Interviewer: The surface this nanobody covers, on a PaaI family thioesterase from Myroides, takes in strands, part of a helix and the loop after it.

The target sequence is: MSSRVVSVEKGQVVFELKGEEFHYNLIGSLHGGIISTVLDSAIGCSLLSTLEIGESFTSLDLKVNFLRRITADTPPLTTKTKIIHKGRTTAYLECELLDAEGKLYAHAVSNCMIFR

The starting nanobody is: QVKLEESGGGLVQAGRSLRLSCAASEHTSIILAMGWFRQAPGKERESVAVIFLGDGDTSYADSVKGRFTISRDNAKKTLYLQMNSLKPEDTAVYYCAARLLSFGGADSWGQGTQVTVSS

Predicted complex (target, then binder):
């Protein structure tokens, strides 16, 4: 799986997914597990970027909606994360996987727990 | 993992200055933030100064504002803490820490350097 961090700001760590290095299923589509891993990473890293040194977190769930097929011909995709809610001990985030034109390929939401 | 090594601690008279350095080793991890923490005998470790590497934003403990300055030399991968107008209350072991962009939110900590301020 070929993904990399392309920018880091508080609350927004952006990953890029490149097509040439993808693992594809038998019908030529990118495996859902790979897509889910990228979205989970973007969510987790984006949350982490808002936490103090000494704080950690864990994901409680992850729900992914696969909305457009990703194939070898798909242009590079990037993540866009939104912190919907962040309290003292819990957080709820969403993440979109988009192309340069803003087409939505996948969407995820996750509840996270924050530890000191 | 990132290895952090502090230097520059020592014994200094109140009112004087000291500069701490923290060298970060070769690493593949992205560092989100770095900071200085301190622990006096019998007390819990406390945050002194933190710098966010994305935008360079800094924060300081109220007790050191205006006296301490955190900075980083990106080329040398070195974090600094300039400590001016030192007080006996600043006596502590000072630790360098880095918040890594890694699974589980790992932080890396140095071994610490002793700063002792005599009156």
């Amino acid at each position: 799986m070929s993904s990399r961090v392309v920018s880091v700001e508080k609350g927004q760590v952006v990953f890029e997914l490149k097509g040439e290095e993808f693992h594809y299923n038998l019908i030529g589509s990118l495996h859902g597990g790979i897509i889910s891993t990228v979205l989970d990473s973007a969510i987790g890293c984006s949350l982490l970027s808002t936490l103090e040194i000494g704080e950690s977190f864990t994901s409680l769930d992850l729900k992914v909606n696969f909305l457009r097929r990703i194939t070898a011909d798909t242009p590079p995709l990037t993540t866009k994360t939104k912190i919907i809610h962040k309290g003292r001990t819990t957080a709820y985030l969403e993440c979109e996987l988009l192309d340069a034109e803003g087409k939505l390929y996948a969407h995820a939401v996750s509840n996270c727990m924050i530890f000191r | 993992q990132v290895k952090l090594e502090e230097s520059g601690g020592g014994l200094v008279q109140a009112g004087r200055s000291l500069r701490l350095s923290c060298a970060a080793s070769e690493h593949t991890s992205i560092i989100l933030a770095m900071g200085w923490f301190r622990q006096a005998p019998g007390k819990e470790r406390e945050s002194v100064a933190v710098i966010f590497l994305g935008d360079g934003d800094t924060s300081y403990a109220d007790s050191v504002k205006g006296r301490f300055t955190i900075s980083r030399d990106n080329a040398k991968k070195t974090l600094y803490l300039q400590m001016n107008s030192l007080k006996p209350e600043d006596t502590a072991v000072y630790y360098c820490a880095a918040r890594l962009l890694s699974f589980g939110g790992a932080d890396s900590w140095g071994q610490g350097t002793q700063v002792t301020v005599s009156s």

How are replacements in the nanobody judged?

Designer: Structures and outcomes alike come from computer predictions of the interface, with nothing measured in a lab. Each variant is compared with the parent, the best design so far.

Interviewer: What happens with p.Ile30Val + p.Arg99Pro?

Designer: Predicted binding is sharply reduced, and no reliable complex emerges. In the parent, CDR1 Ile30 rests on target Val5, while CDR3 Arg99 lies against target Leu48 and Ile53 and hydrogen-bonds to the backbone of Leu51, Glu52 and Glu55. Proline cannot donate those bonds, a plausible cause.

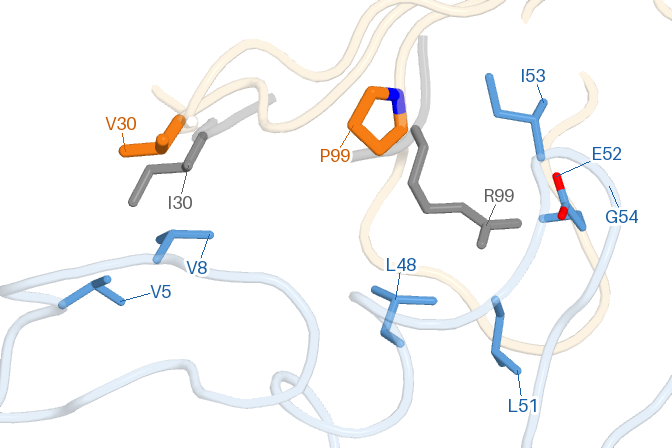
Replacements p.Ile30Val + p.Arg99Pro overlaid on the parent's pose near target Val5 and Ile53, with old side chains gray, new ones orange and target residues blue. In every panel, a dashed line is a polar contact in that particular model; the discussion ignores those that don't recur across predictions.

Interviewer: And p.Leu101Gly + p.Asp107Lys?

Designer: A large predicted loss, with no dependable pose. In CDR3, Leu101 covers target Val13 and Cys45, and Asp107 meets target Ile53 and hydrogen-bonds to the target's Gly54 backbone. Glycine removes the hydrophobic cover and lysine cannot accept that bond, so either could be responsible.

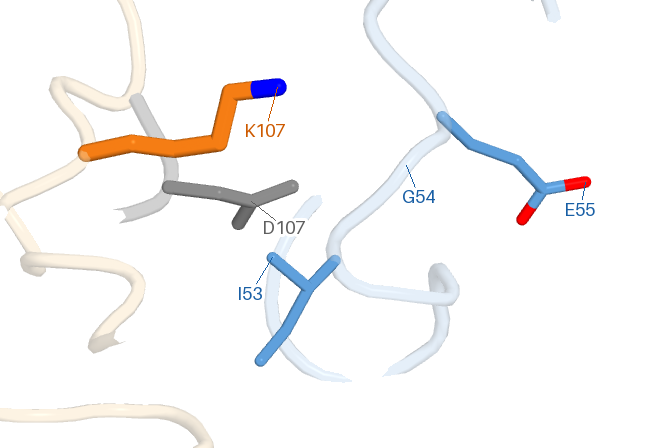
Replacement p.Asp107Lys beside target Ile53, Gly54 and Glu55.

Interviewer: What about p.Leu32Met + p.Arg99Tyr?

Designer: It is expected to hurt badly, and the nanobody's placement becomes uncertain. CDR1 Leu32 normally sits on the target helix at Leu48 and Ser49. Methionine stays hydrophobic, but tyrosine's rigid ring probably cannot reproduce arginine's bonds to the target loop.

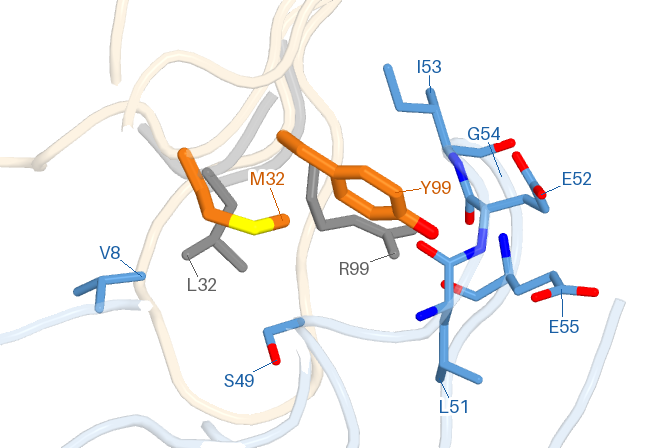
Replacements p.Leu32Met + p.Arg99Tyr overlaid on the parent's pose near target Ser49 and Ile53.

Interviewer: How does p.Leu32Ile + p.Leu101Phe fare?

Designer: It is computed to be very unfavorable, without a trustworthy structure. Both leucines face the target helix, and both replacements remain hydrophobic, which suggests that shape matters at one or both positions.

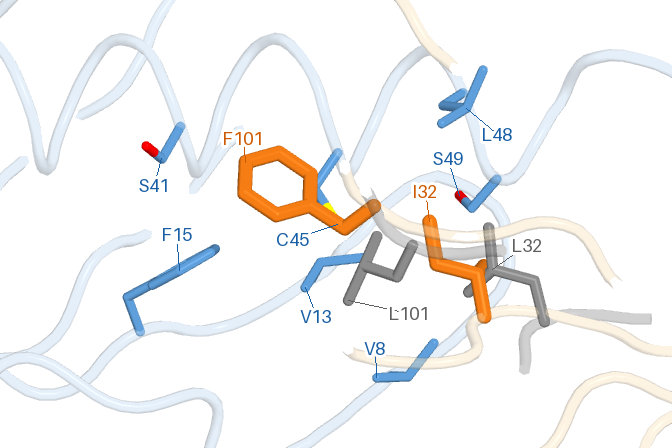
Replacements p.Leu32Ile + p.Leu101Phe near target Val13, Cys45 and Leu48.

Interviewer: And p.Leu101Trp + p.Ser102Gly + p.Asp107Arg?

Designer: Predicted binding falls steeply, and the new contacts are unclear. Tryptophan may crowd target Val13 and Cys45, while arginine reverses the charge beside the target loop. Binder Ser102 only grazes target Leu48, though glycine could loosen CDR3.

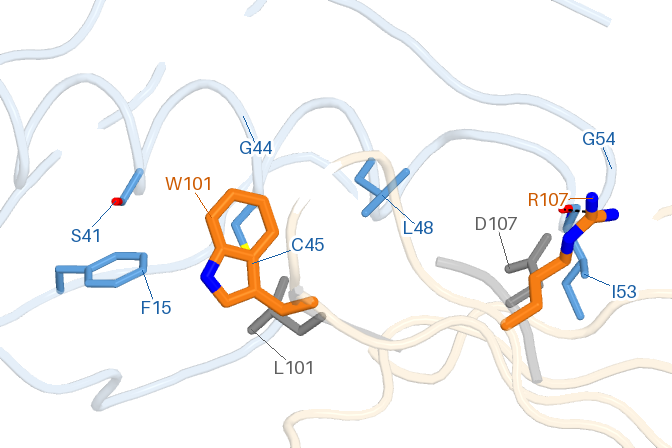
Replacements p.Leu101Trp + p.Asp107Arg near target Cys45, Ile53 and Gly54.

Interviewer: What of p.Ile30Leu + p.Leu101Pro?

Designer: A heavy predicted loss, with no settled pose. The original residues cover target Val5, Val13 and Cys45. Proline reaches less far than leucine and constrains the backbone, possibly pulling CDR3 off that patch.

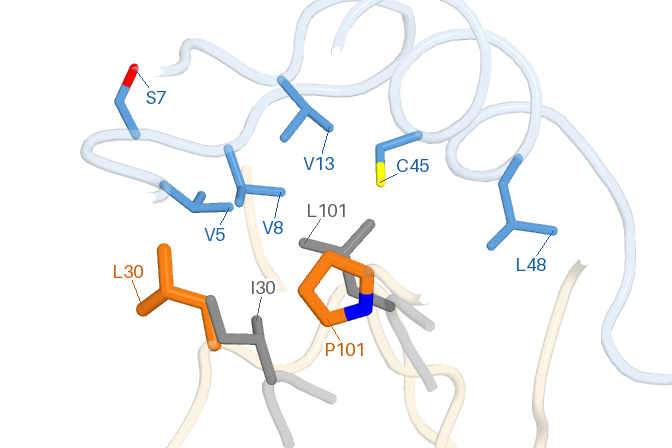
Replacements p.Ile30Leu + p.Leu101Pro near target Val5, Val13 and Cys45.

Interviewer: And p.Gly35Phe + p.Asp107Glu?

Designer: This is expected to hurt greatly, leaving no credible complex. Binder Gly35 skims target Ile53, where a ring may not fit. Glutamate keeps aspartate's charge, but its extra length could misplace the bond to target Gly54.

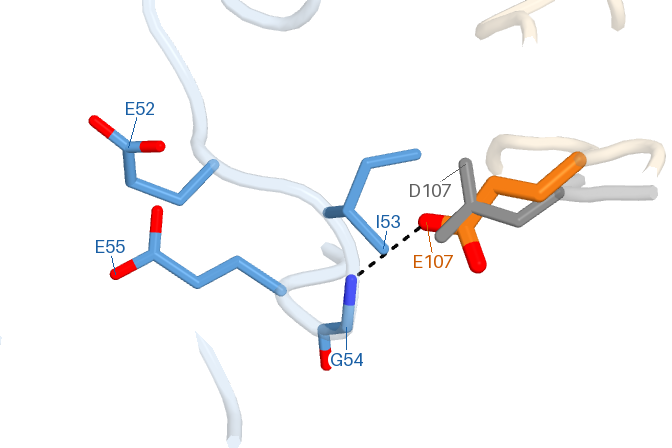
Replacement p.Asp107Glu beside target Ile53 and Gly54.

Interviewer: What does p.Gly54Ala + p.Asp55Ser + p.Arg99Gln do?

Designer: Predicted binding is much reduced, and the pose is unresolved. In the parent's CDR2, Gly54 brushes target Val8 and Asp55 has no consistent partner. Glutamine, shorter than arginine and neutral, may hold the target loop's backbone poorly, though its effect is not isolated.

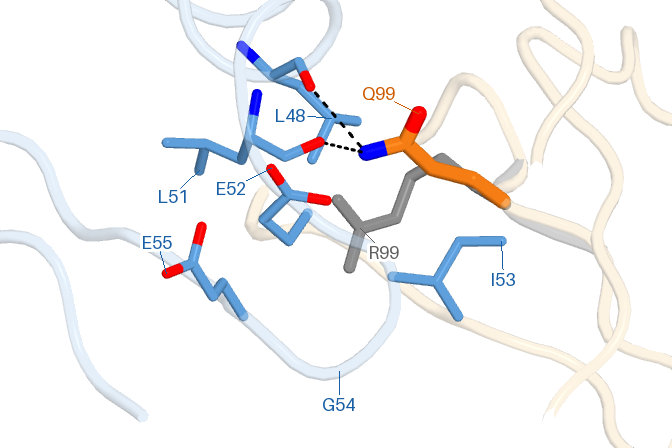
Replacement p.Arg99Gln beside target Leu51, Glu52 and Glu55.

Interviewer: And p.Met34Trp + p.Leu101Phe + p.Asp107Phe?

Designer: The set is computed to be strongly unfavorable, with no reliable placement. Binder Met34 hardly reaches target Ile53, so tryptophan might instead disturb the nanobody's core. The phenylalanines add bulk near target Cys45 and remove the side chain suited to bonding with target Gly54.

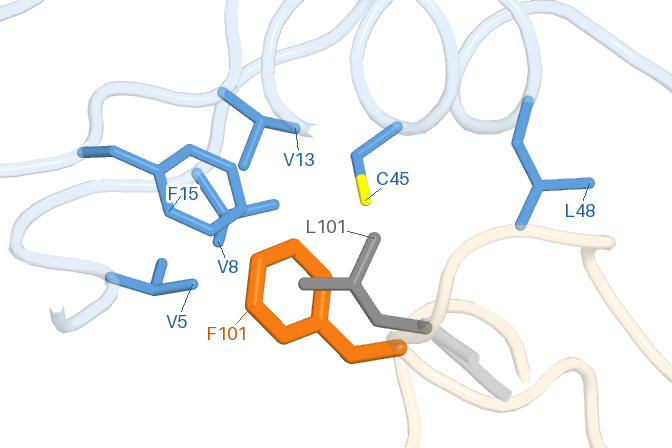
Replacement p.Leu101Phe overlaid on the parent's pose near target Val13 and Cys45.

Interviewer: How about p.Leu101Phe + p.Ser102Arg + p.Gly104Asp?

Designer: A large predicted loss, again without a clear pose. Binder Ser102 and Gly104 only skirt target Leu48 and Ser56, respectively. Phenylalanine at 101 keeps appearing in losses, hinting at poor fit, but always alongside other replacements.

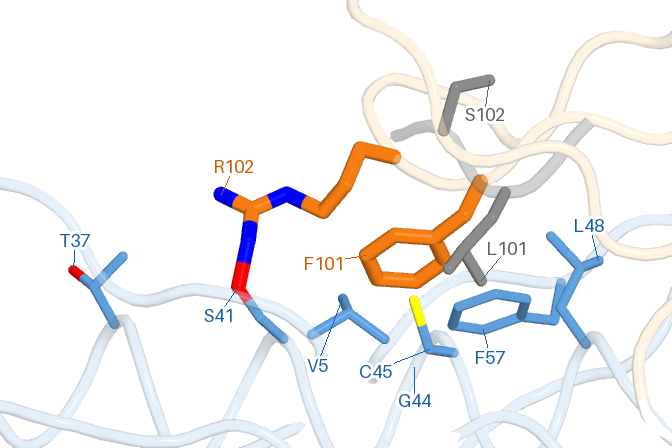
Replacements p.Leu101Phe + p.Ser102Arg near target Cys45, Leu48 and Phe57.

Interviewer: And p.Leu32Trp + p.Phe52Leu + p.Gly105Tyr?

Designer: That is expected to hurt, though less severely, and the arrangement is uncertain. Binder Leu32 and, faintly, Gly105 touch target Leu48, so large rings may crowd the helix. CDR2 also gives up the Phe52 ring that lies against target Lys10.

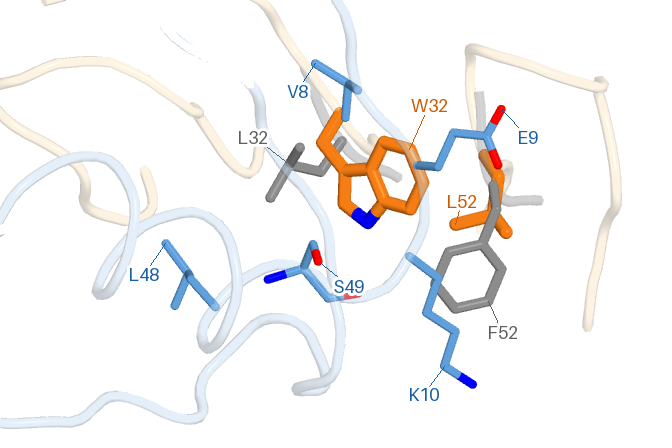
Replacements p.Leu32Trp + p.Phe52Leu near target Lys10, Leu48 and Ser49.

Interviewer: What about p.Ala33Ser + p.Arg99Lys?

Designer: A large predicted gain, and this becomes the parent. Binder Lys99 lies along target Leu51, Glu52 and Ile53, keeping the backbone bonds to Glu52 and Glu55 while dropping arginine's bond to Leu51. Its compact charged tip may suit the loop's carbonyls better. Binder residue 33 only grazes target Ile53 before and after, but the credit cannot be divided.

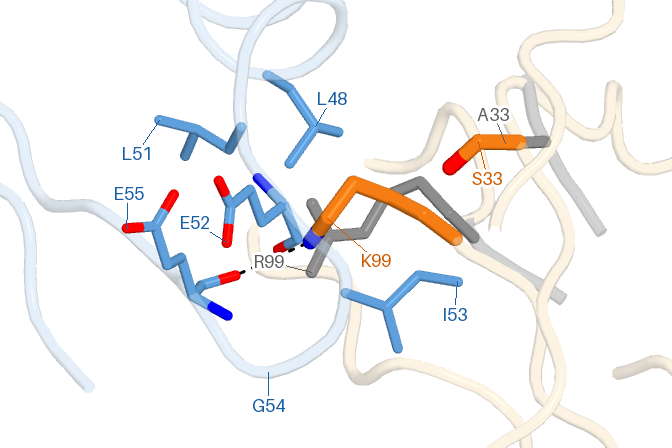
Replacements p.Ala33Ser + p.Arg99Lys beside target Leu51, Glu52, Ile53 and Glu55.

Interviewer: And p.Ser102Met + p.Phe103Pro?

Designer: Predicted binding is essentially unchanged, so the parent stays. In CDR3, methionine brushes target Leu48 as serine does. Phe103 leans on target Ser41 whereas proline finds no stable partner, suggesting that contact is dispensable.

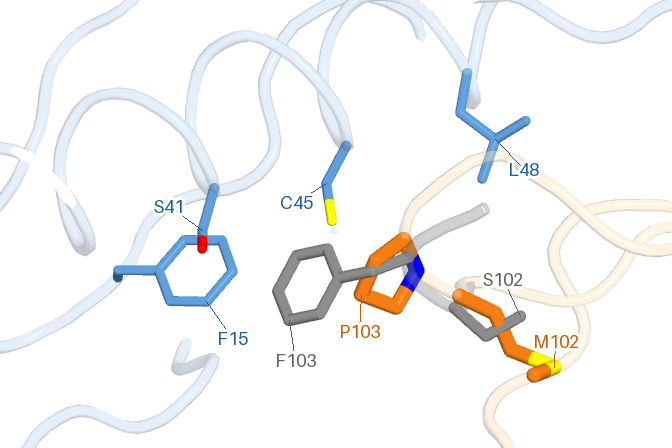
Replacements p.Ser102Met + p.Phe103Pro near target Ser41 and Leu48.

Interviewer: What about p.Ser102Met + p.Phe103Pro + p.Gly105Ser?

Designer: Predicted binding is improved, and all three carry forward. Binder Pro103 now settles on target Cys45, Leu48 and Phe57, binder Phe52 gains target Glu9, and Met102 stays peripheral. Ser105 is the only difference from the previous variant, yet like glycine it makes no lasting target contact. It may restrict CDR3 so that proline meets the hydrophobic patch.

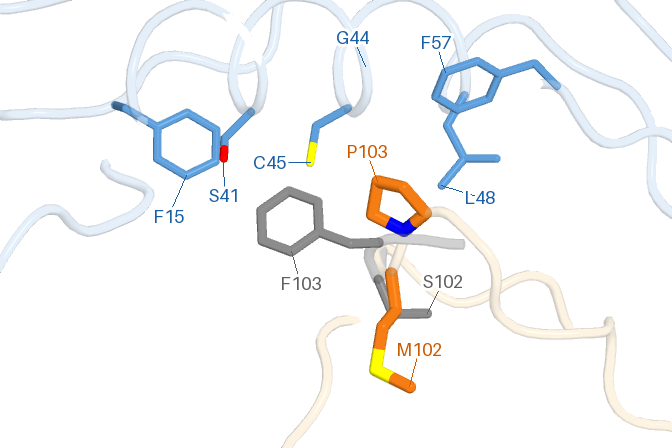
Replacements p.Ser102Met + p.Phe103Pro near target Cys45, Leu48 and Phe57.

Interviewer: And p.Gly35Thr + p.Phe52Arg?

Designer: The pair is computed to be highly unfavorable. Binder Phe52 spans target Glu9, Lys10 and Ser49; arginine keeps only Lys10 and puts a positive charge beside it, probably causing repulsion. Binder Asp57 loses its salt bridge to that lysine, and binder Lys99 leaves target Leu48. Threonine, like glycine, only skims target Ile53.

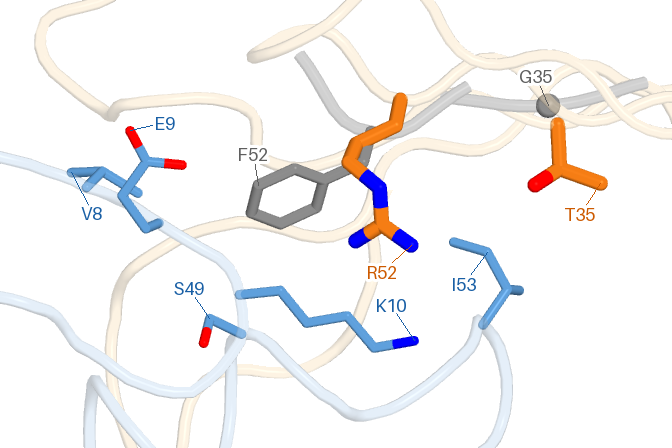
Replacements p.Gly35Thr + p.Phe52Arg near target Glu9, Lys10 and Ile53.

Interviewer: How does p.Ile30Val + p.Leu32His + p.Gly54Ser fare?

Designer: Predicted binding is greatly reduced. The shorter valine loses target Val5, histidine gives up target Leu48 while bonding to the Ser49 backbone, and serine only brushes target Val8. Binder Leu101 gains contacts, but Phe52 leaves target Glu9 and Lys10, and the binder's Asp57 salt bridge breaks. The new hydrogen bond apparently cannot repay those losses.

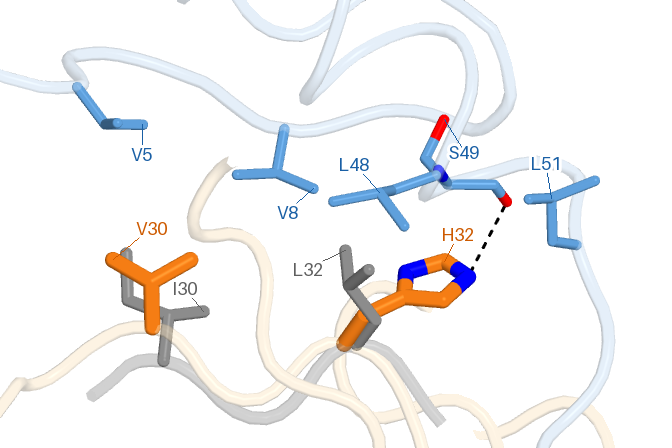
Replacements p.Ile30Val + p.Leu32His near target Val5, Leu48 and Ser49.

Interviewer: And p.Phe52Ser + p.Gly54Pro?

Designer: It is computed to be roughly neutral and is not kept. Serine retains just a faint touch on target Lys10, and binder Asp57 loses its salt bridge, but proline rests on target Val8, which glycine hardly reaches. These effects may cancel, and neither the ring nor the bridge appears indispensable.

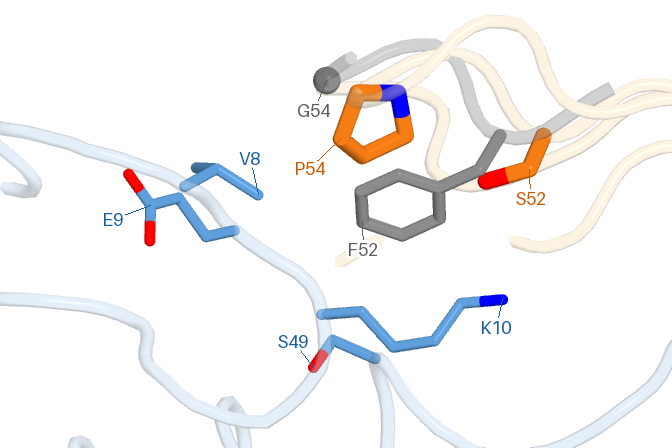
Replacements p.Phe52Ser + p.Gly54Pro near target Val8 and Lys10.

Interviewer: What of p.Phe52Ile + p.Ala97Tyr + p.Asp107Glu?

Designer: A large predicted loss, with no convincing pose. Binder Ala97 and Asp107 both sit against target Ile53, so larger side chains may crowd it, while isoleucine removes the ring beside target Lys10. Their separate effects are unknown.

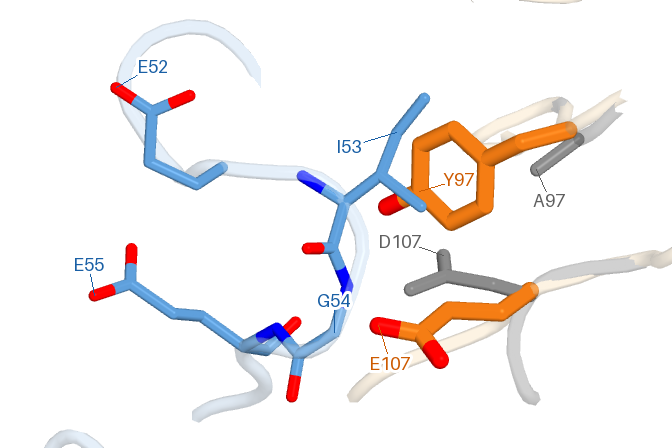
Replacements p.Ala97Tyr + p.Asp107Glu overlaid on the parent's pose near target Ile53 and Gly54.

Interviewer: And p.Ser29Val + p.Gly54Ala?

Designer: This is expected to help, and both are kept. Alanine's methyl group turns a glancing touch on target Val8 into hydrophobic packing, much as proline does. Binder residue 29 has no steady partner either way, so contacts cannot explain any share it has. The earlier loss involving Ala54 may reflect its companion replacements.

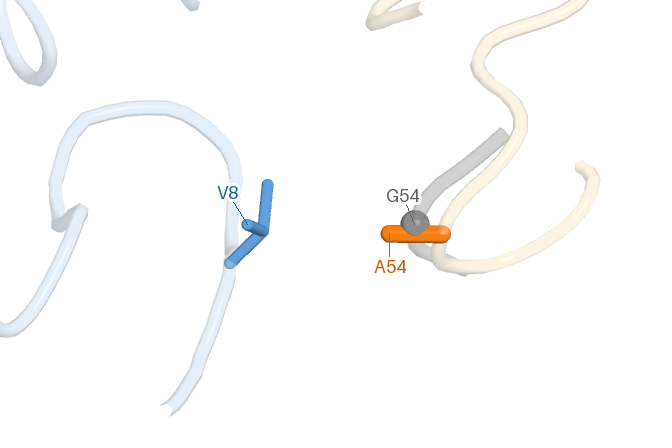
Replacement p.Gly54Ala beside target Val8.

Interviewer: Which design is best overall?

Designer: That variant, a large predicted gain over the start with a confidently modelled interface. It carries p.Ser29Val + p.Ala33Ser + p.Gly54Ala + p.Arg99Lys + p.Ser102Met + p.Phe103Pro + p.Gly105Ser.

Its sequence is: QVKLEESGGGLVQAGRSLRLSCAASEHTVIILSMGWFRQAPGKERESVAVIFLADGDTSYADSVKGRFTISRDNAKKTLYLQMNSLKPEDTAVYYCAAKLLMPGSADSWGQGTQVTVSS

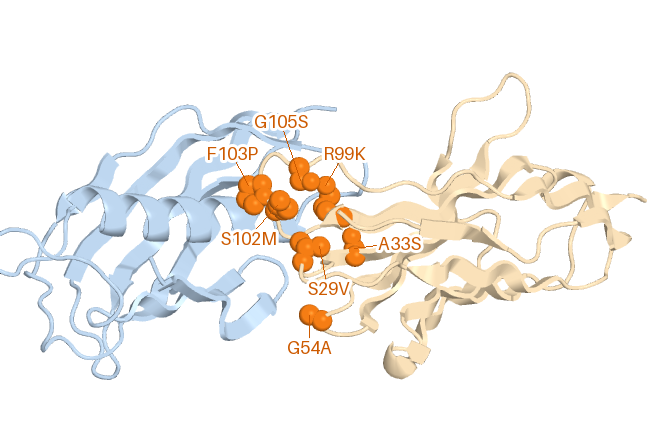
The whole final complex, with the target pale blue, the binder pale orange and side chains that differ from the start as orange spheres.

Interviewer: So what does this target want from a binder?

Designer: The predictions favor surrounding target Ile53 with binder Ala97, Asp107 and framework Phe37 and Trp109, while Lys99 and Asp107 hydrogen-bond to that loop's backbone. Elsewhere they favor modest hydrophobic side chains on the binder: Ile30 on target Val5, Leu32 on Leu48, Ala54 on Val8, Leu101 on Val5, Val13 and Cys45, and Pro103, accompanied by Ser105, on Cys45, Leu48 and Phe57. Binder Phe52 suits the surface around target Lys10.

They disfavor positive charge at binder 52, extra bulk around target Ile53, and the tested departures from Leu32, Leu101, Asp107 or a basic residue at 99. Those warnings all come from combined replacements, so each remains an inference.